Client: How does a nanobody grip a sheet surface where hydrophobic side chains lie among charged and polar ones that are costly to strip of water? The target is the molybdopterin synthase sulfur carrier subunit from Bacillales.

Target: MESKIKVLCFADLGEKLGRSLEIPAETDLTAAELRQRVIKLYPQFQSDLQSCLIAVNQEYATGETMVNTGDEIAFIPPVSGG

Starting nanobody: QVQLQESGGGLVQPGGSLRLSCAASGFIFFIAGMSWVRQAPGEGREWVSYISPDDGDTYYADSVKGRFTIARDNVKNTLYLLMDSLKSDDTAVYYCARTTSFFDPESGDDERAVWGQGTQVTVSS

Backbone model:
Amino acid sequence: MESKIKVLCFADLGEKLGRSLEIPAETDLTAAELRQRVIKLYPQFQSDLQSCLIAVNQEYATGETMVNTGDEIAFIPPVSGG
Amino acid sequence: QVQLQESGGGLVQPGGSLRLSCAASGFIFFIAGMSWVRQAPGEGREWVSYISPDDGDTYYADSVKGRFTIARDNVKNTLYLLMDSLKSDDTAVYYCARTTSFFDPESGDDERAVWGQGTQVTVSS
């Protein structure tokens, strides 16, 4: 069976992609690799996805942060003053 | 380091009102689900209310529905519980809890929850 990582999308990213995505993944991805997987699935939103922050278990992550299927992953657009 | 600091408890007469606050730090507040849980003397912990991340959908235990209101301020990183029409049965220590998106409001369980130290609410004549 193919493992999936659940990704929460916040703000206008959630309106574009849906508030929750399931991304097919092997175990032991980095956050950077996960971002690229999401971009491959939604290439029309590449610019949005490249600019967003990634949180793992409610803490901001680096691209090197490891993620697993049991983790809570969030994609967060940068805050703008609006 | 995750910190949750409850305040606003106290002694109040039946029928009275209180507002509990929970100041949160050490995590990204607006992406977290948040809950209030209470524990009366000699009782187990009872889930009271939950508010979802970002959108702030609210859920309440039947025992408080219509009397309590959960709210969040994602700018101030603060969770609130507005308590109206208080009864002696509401006497308890009230805990703020950070939960995950895996929280199930119907069961009230989240094994990954992080708890505050609690604030005492006493409803007595």

Consultant: The starting design has no convincing predicted binding mode. Every structure and outcome here is computed, with no experimental confirmation. Numbering runs sequentially along each chain, without an antibody scheme.

Client: Is D54→F, in the binder's CDR2, predicted to strengthen or weaken binding?

Consultant: Predicted to strengthen it. A defined pose appears, with the ring against target L8, F10 and R19, plausibly covering hydrophobic surface that suits aspartate poorly. This becomes the running best, and each trial builds on whichever design holds that place.

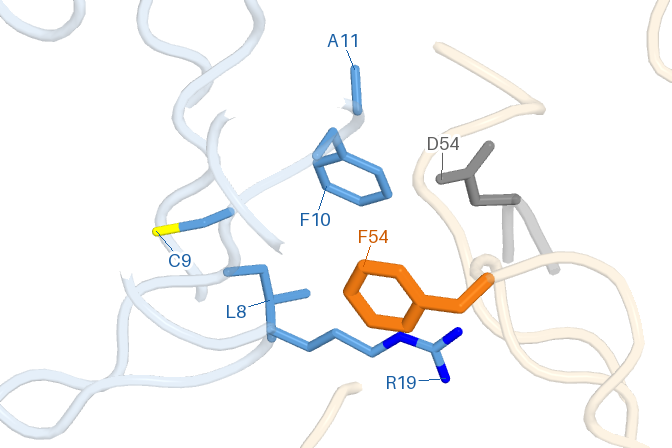
D54→F beside target L8, F10 and R19, with the old side chain gray, the new one orange and target residues blue. Here and below, any dashes link polar atoms that lie close in one sampled model; the text follows the consensus of the predictions, so the two can differ.

Client: Do I28→V and F102→M damage the interface?

Consultant: No, binding likely holds. In CDR1, valine keeps isoleucine's backbone hydrogen bond with target Q58 and its packing against Q58, E59 and Y60. In CDR3, methionine rests on target K6 and L8, where phenylalanine only grazes K6, G70 and D71. Neither edit is kept.

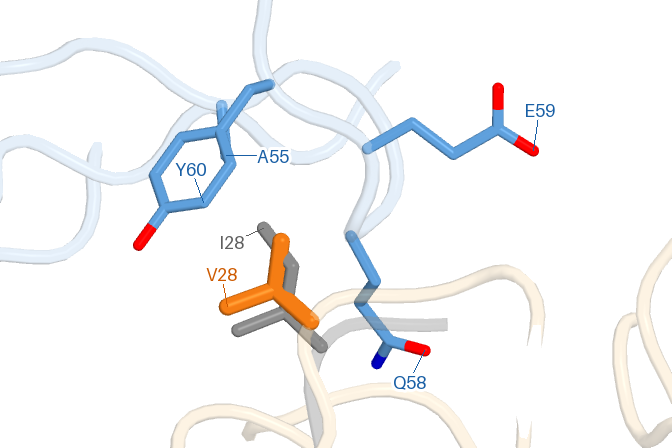
I28→V beside target Q58, E59 and Y60.

Client: Would F54→E with S101→P be predicted to bind weaker than the running best, or stronger?

Consultant: Much weaker, most likely, with no reliable pose. Binder S101 hydrogen-bonds through its backbone to target K6 and E72 and packs against K6 and L8. Proline removes an amide hydrogen and constrains the loop, but the F54 ring goes too, so this trial cannot separate them.

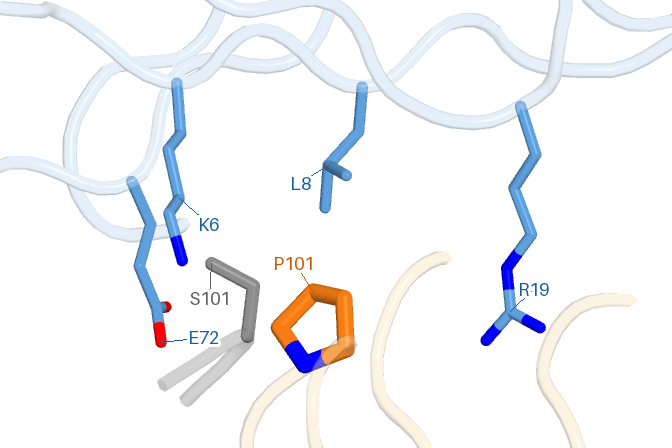
S101→P beside target K6, L8 and E72.

Client: Is predicted binding preserved, improved or reduced following I28→L and I31→N?

Consultant: Greatly reduced in the prediction, and the pose is lost. Binder I31 lies against target F10, Q58 and I76, a largely hydrophobic spot that probably suits asparagine badly. Leucine's different branching might also upset the fit along target Q58 to Y60.

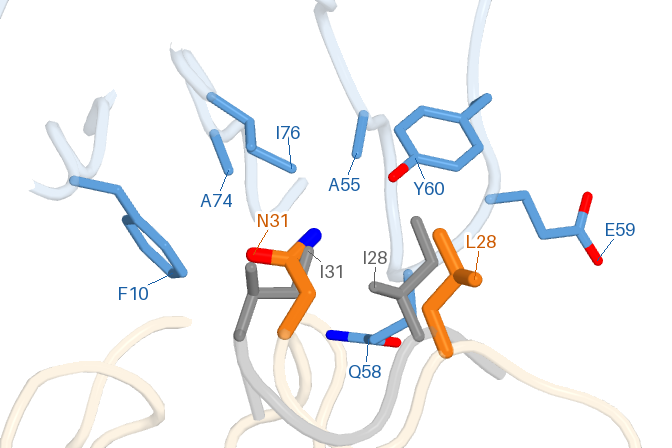
I28→L and I31→N beside target F10, Q58, Y60 and I76.

Client: Does F54→E alone disrupt association?

Consultant: No, predicted association is about the same. Glutamate gives up packing against target L8 but still meets F10, hydrogen-bonds to the A11 backbone and takes over the R19 salt bridge from binder D57. Binder T99 gains a backbone hydrogen bond to target Q58. Polar bonds apparently compensate for the ring, which implicates proline, alone or in combination, in the earlier pair. F54 stays.

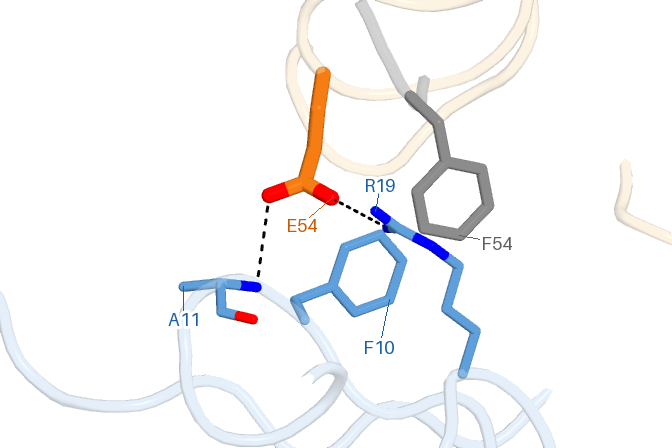
F54→E beside target F10, A11 and R19.

Client: Is predicted binding better after S101→F and F103→N, or not?

Consultant: Better, yes, as modelled, and both enter the running best. Binder F101 loses serine's contacts with target K6 but keeps the E72 hydrogen bond and L8 packing, perhaps covering that leucine more fully. Binder position 103 has no lasting contact either way, though its contribution cannot be excluded.

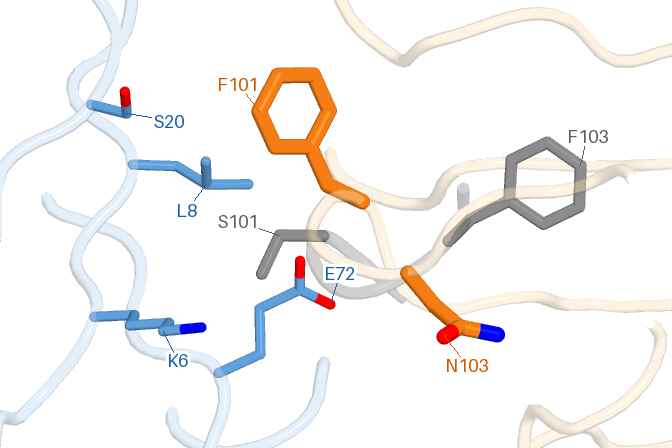
S101→F and F103→N with target K6, L8, S20 and E72.

Client: Are I28→Y and F54→I predicted to strengthen or weaken binding?

Consultant: Predicted to weaken it sharply, leaving no dependable pose. Tyrosine may be too bulky where the binder's backbone pairs with target Q58, and isoleucine may fit target L8, F10 and R19 less well than a flat ring.

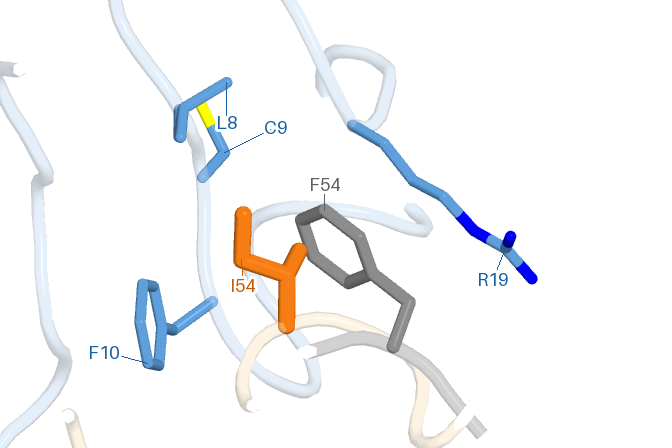
F54→I beside target L8, F10 and R19.

Client: Can you tell me whether F54→D with F101→W damages the interface?

Consultant: Yes, binding likely suffers badly. Aspartate retains only target F10, and binder D57 loses its salt bridge to target R19. Tryptophan keeps the backbone bond and spreads from target L8 onto E72, I73 and A74, while binder I31 also reaches A74. Aspartate may be too short to bond as glutamate does, or tryptophan may shift the fit.

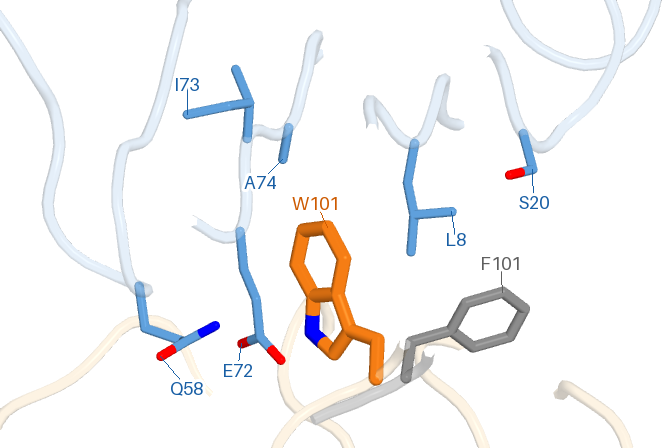
F101→W beside target L8, E72, I73 and A74.

Client: Would F102→Y with R112→L be expected to bind weaker or stronger?

Consultant: Far weaker, most likely. In the running best, F102 now lies against target K6, L8, S20 and E72, and binder R112 hydrogen-bonds to the backbone of target G70. Tyrosine merely brushes target R19, and leucine's side chain cannot hydrogen-bond. Binder F101 gains packing against target K6 but loses its E72 bond. Either edit could be responsible.

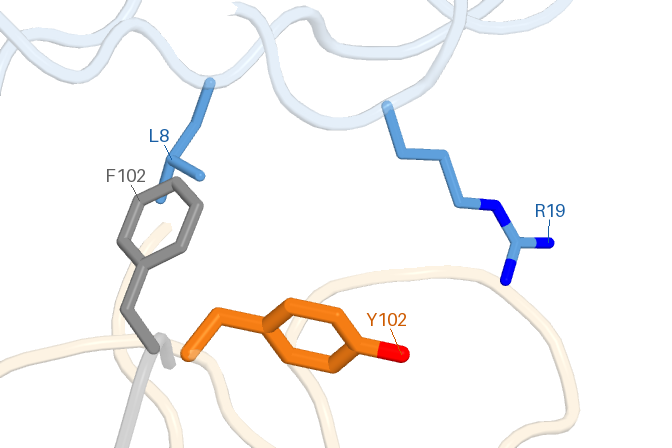
F102→Y with target L8 and R19.

Client: Is computed binding preserved, improved or reduced following A113→I?

Consultant: Reduced, by prediction. Neither side chain at this CDR3 position holds a contact with the target, so the contacts do not explain the loss.

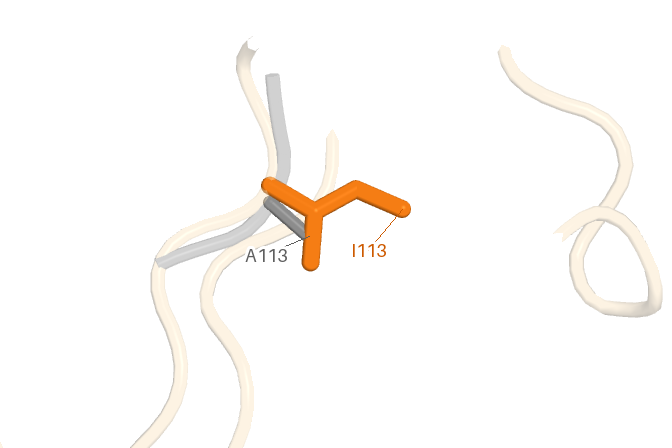
A113→I, with no target residue close enough to draw.

Client: Do I31→N and F54→R disrupt association?

Consultant: Yes, predicted association is severely disrupted, with no settled pose. Both original side chains cover target F10, and both replacements are polar. Arginine may also repel target R19. Asparagine at binder position 31 again accompanies a large loss, though again with a second edit.

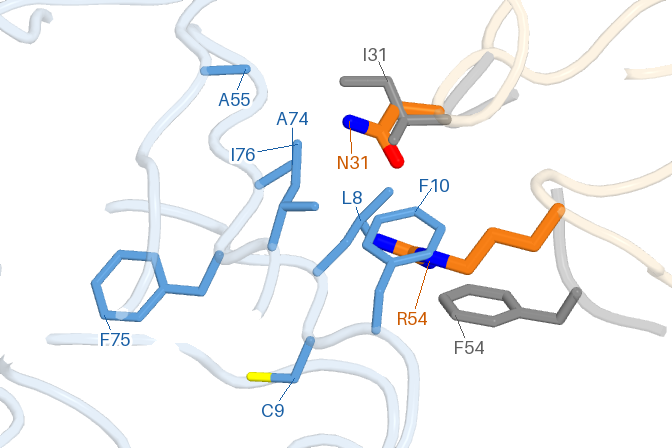
I31→N and F54→R beside target L8, F10 and I76.

Client: Is modelled binding better after G26→H and F30→L, or not?

Consultant: It is predicted to be much worse, without a credible pose. Binder G26 only skims target E59, but glycine may allow a backbone shape that CDR1 needs. Binder F30 rests on target I76, which leucine may cover less well.

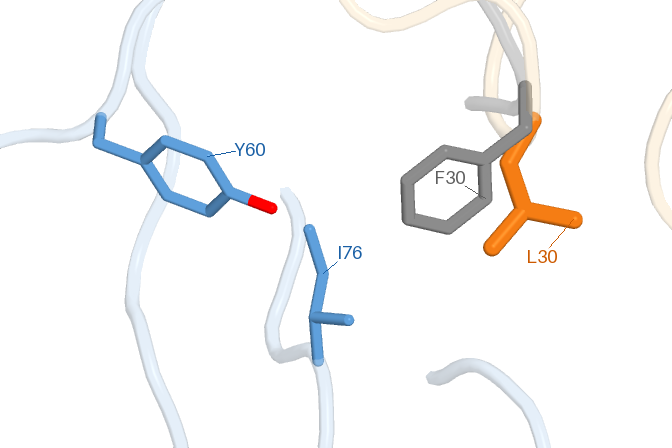
F30→L beside target Y60 and I76.

Client: Are G33→A and D109→E predicted to strengthen or weaken binding?

Consultant: Predicted to strengthen it, and both carry forward. Neither position steadily touches the target before or after, so contacts offer no explanation. Alanine might stiffen the end of CDR1, but that is conjecture.

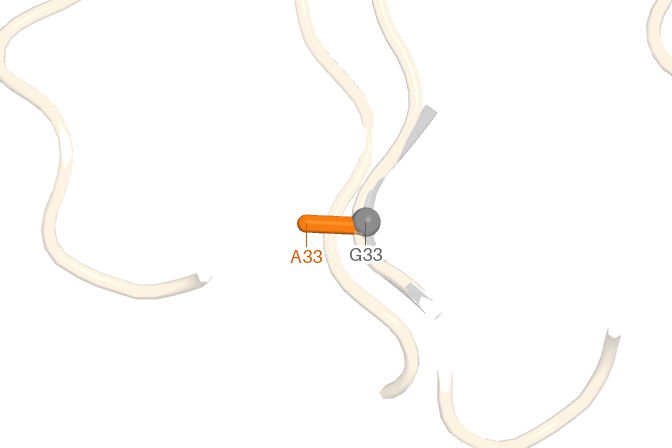
G33→A, with no target residue near enough to show.

Client: Do A32→Y and F102→E damage the interface?

Consultant: Yes, binding likely suffers greatly, and no clear pose remains. Binder A32 just reaches target Q58, so tyrosine may crowd that spot. Binder F102 has no steady contact in this running best, but glutamate could bring its charge near target D71 and E72.

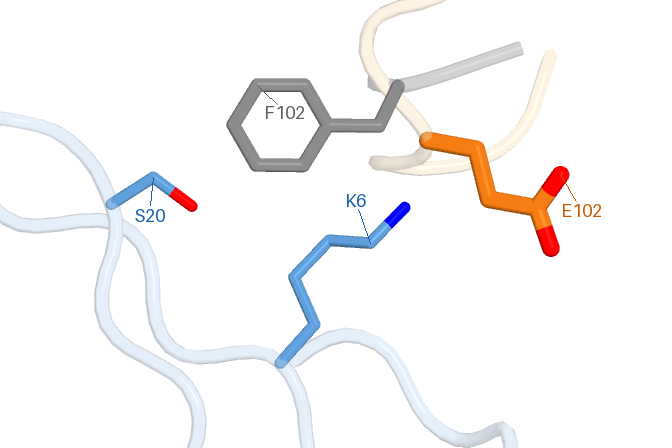
F102→E with target K6 and S20.

Client: Would G108→I with A113→I be predicted to bind weaker or stronger?

Consultant: Stronger, most likely, and both join the running best. Neither position has a steady target contact, old or new, yet binder F54 gains packing against target L8, and binder F102 against L8 and E72. That suggests an indirect change in loop shape. A113→I alone is unfavorable in an earlier design, so its effect may depend on its companions.

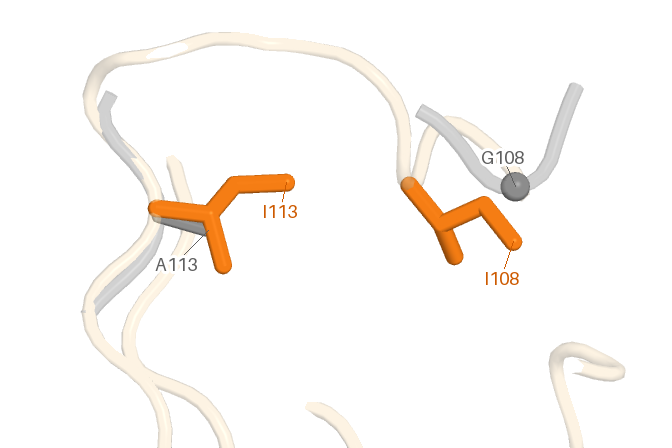
G108→I and A113→I, with no target residue close enough to draw.

Client: Is predicted binding preserved, improved or reduced following R112→V?

Consultant: Heavily reduced, as computed. Valine loses the hydrogen bond to the backbone of target G70, and binder F102 comes away from target K6, L8 and S20. This single edit suggests that arginine tethers CDR3 and helps position the ring.

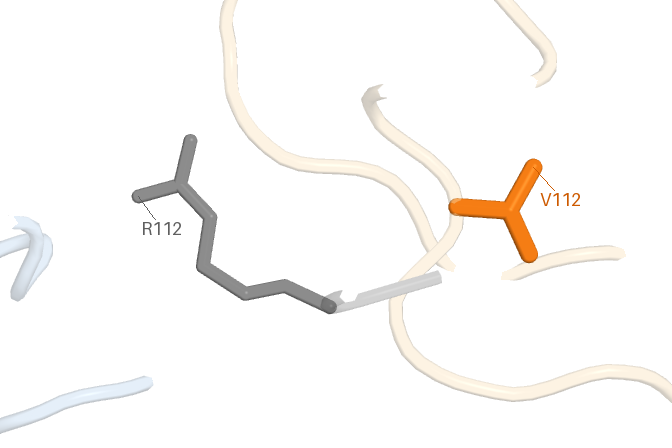
R112→V, with no target residue near enough to show.

Client: Do I28→H and I31→E disrupt association?

Consultant: Yes, severely in the prediction, which yields no trustworthy pose. Glutamate would put a charge against hydrophobic target F10 and I76, while histidine may not reproduce isoleucine's fit along target Q58, E59 and Y60.

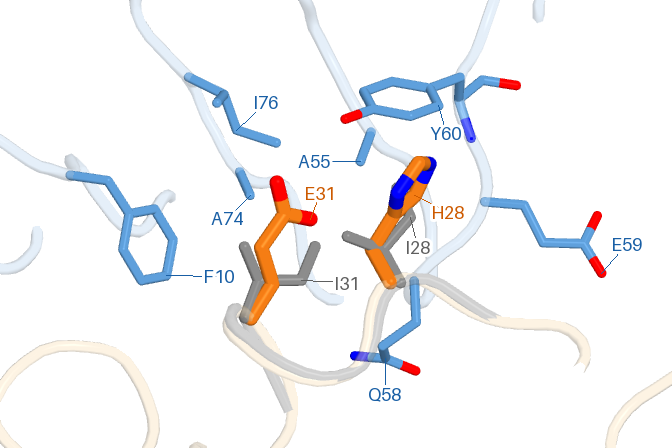
I28→H and I31→E beside target F10, Q58, Y60 and I76.

Client: Is predicted binding better after N103→Y and R112→N, or not?

Consultant: It is expected to be worse. Binder position 103 still makes no steady contact, and the bond to target G70 disappears. Asparagine can donate hydrogen bonds but probably lacks arginine's reach.

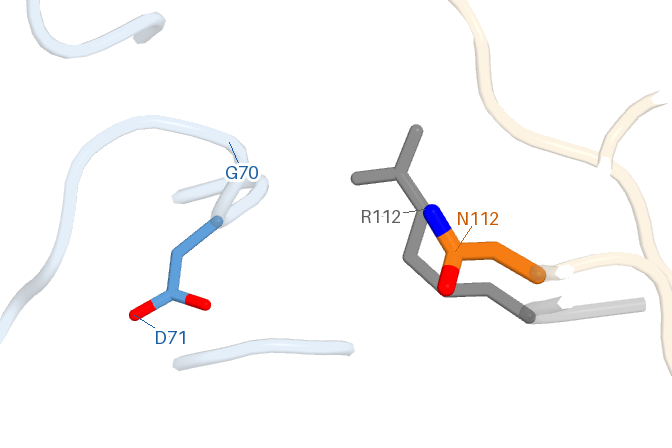
R112→N with target G70 and D71.

Client: Which design is best overall?

Consultant: The one carrying G33→A, D54→F, S101→F, F103→N, G108→I, D109→E and A113→I. Its predicted binding is far better than the starting design's, and its interface is confidently modelled.

Final nanobody: QVQLQESGGGLVQPGGSLRLSCAASGFIFFIAAMSWVRQAPGEGREWVSYISPFDGDTYYADSVKGRFTIARDNVKNTLYLLMDSLKSDDTAVYYCARTTFFNDPESIEDERIVWGQGTQVTVSS

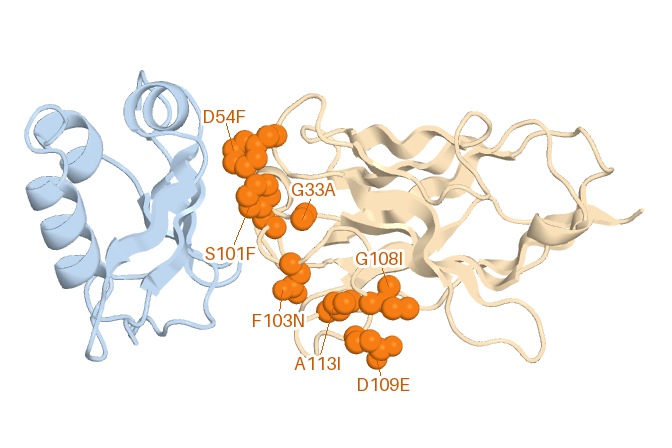
The whole final complex, with the target pale blue, the binder pale orange and side chains that differ from the start as orange spheres.

Client: What does this target want from a binder?

Consultant: The predictions favor hydrophobic cover over target L8, F10 and I76, supplied by binder F30, I31, P53, F54, F101 and F102. Glutamate at 54 and methionine at 102 are tolerated in an earlier design. Binder position 28 suits isoleucine or valine, with its backbone bonded to target Q58, which binder F27 and R98 also contact. Around that patch, the predictions favor polar links from binder D57 to target R19, the binder's 101 backbone to target E72, and binder R112 to target G70.

The clearest thing to avoid is shortening that arginine. Paired edits argue, less certainly, against polar residues at binder position 31, rings at 28 or 32, aspartate or arginine at 54, proline at 101, and tyrosine or glutamate at 102. Loop positions that make no contact also alter predicted binding, so they are best judged in combination.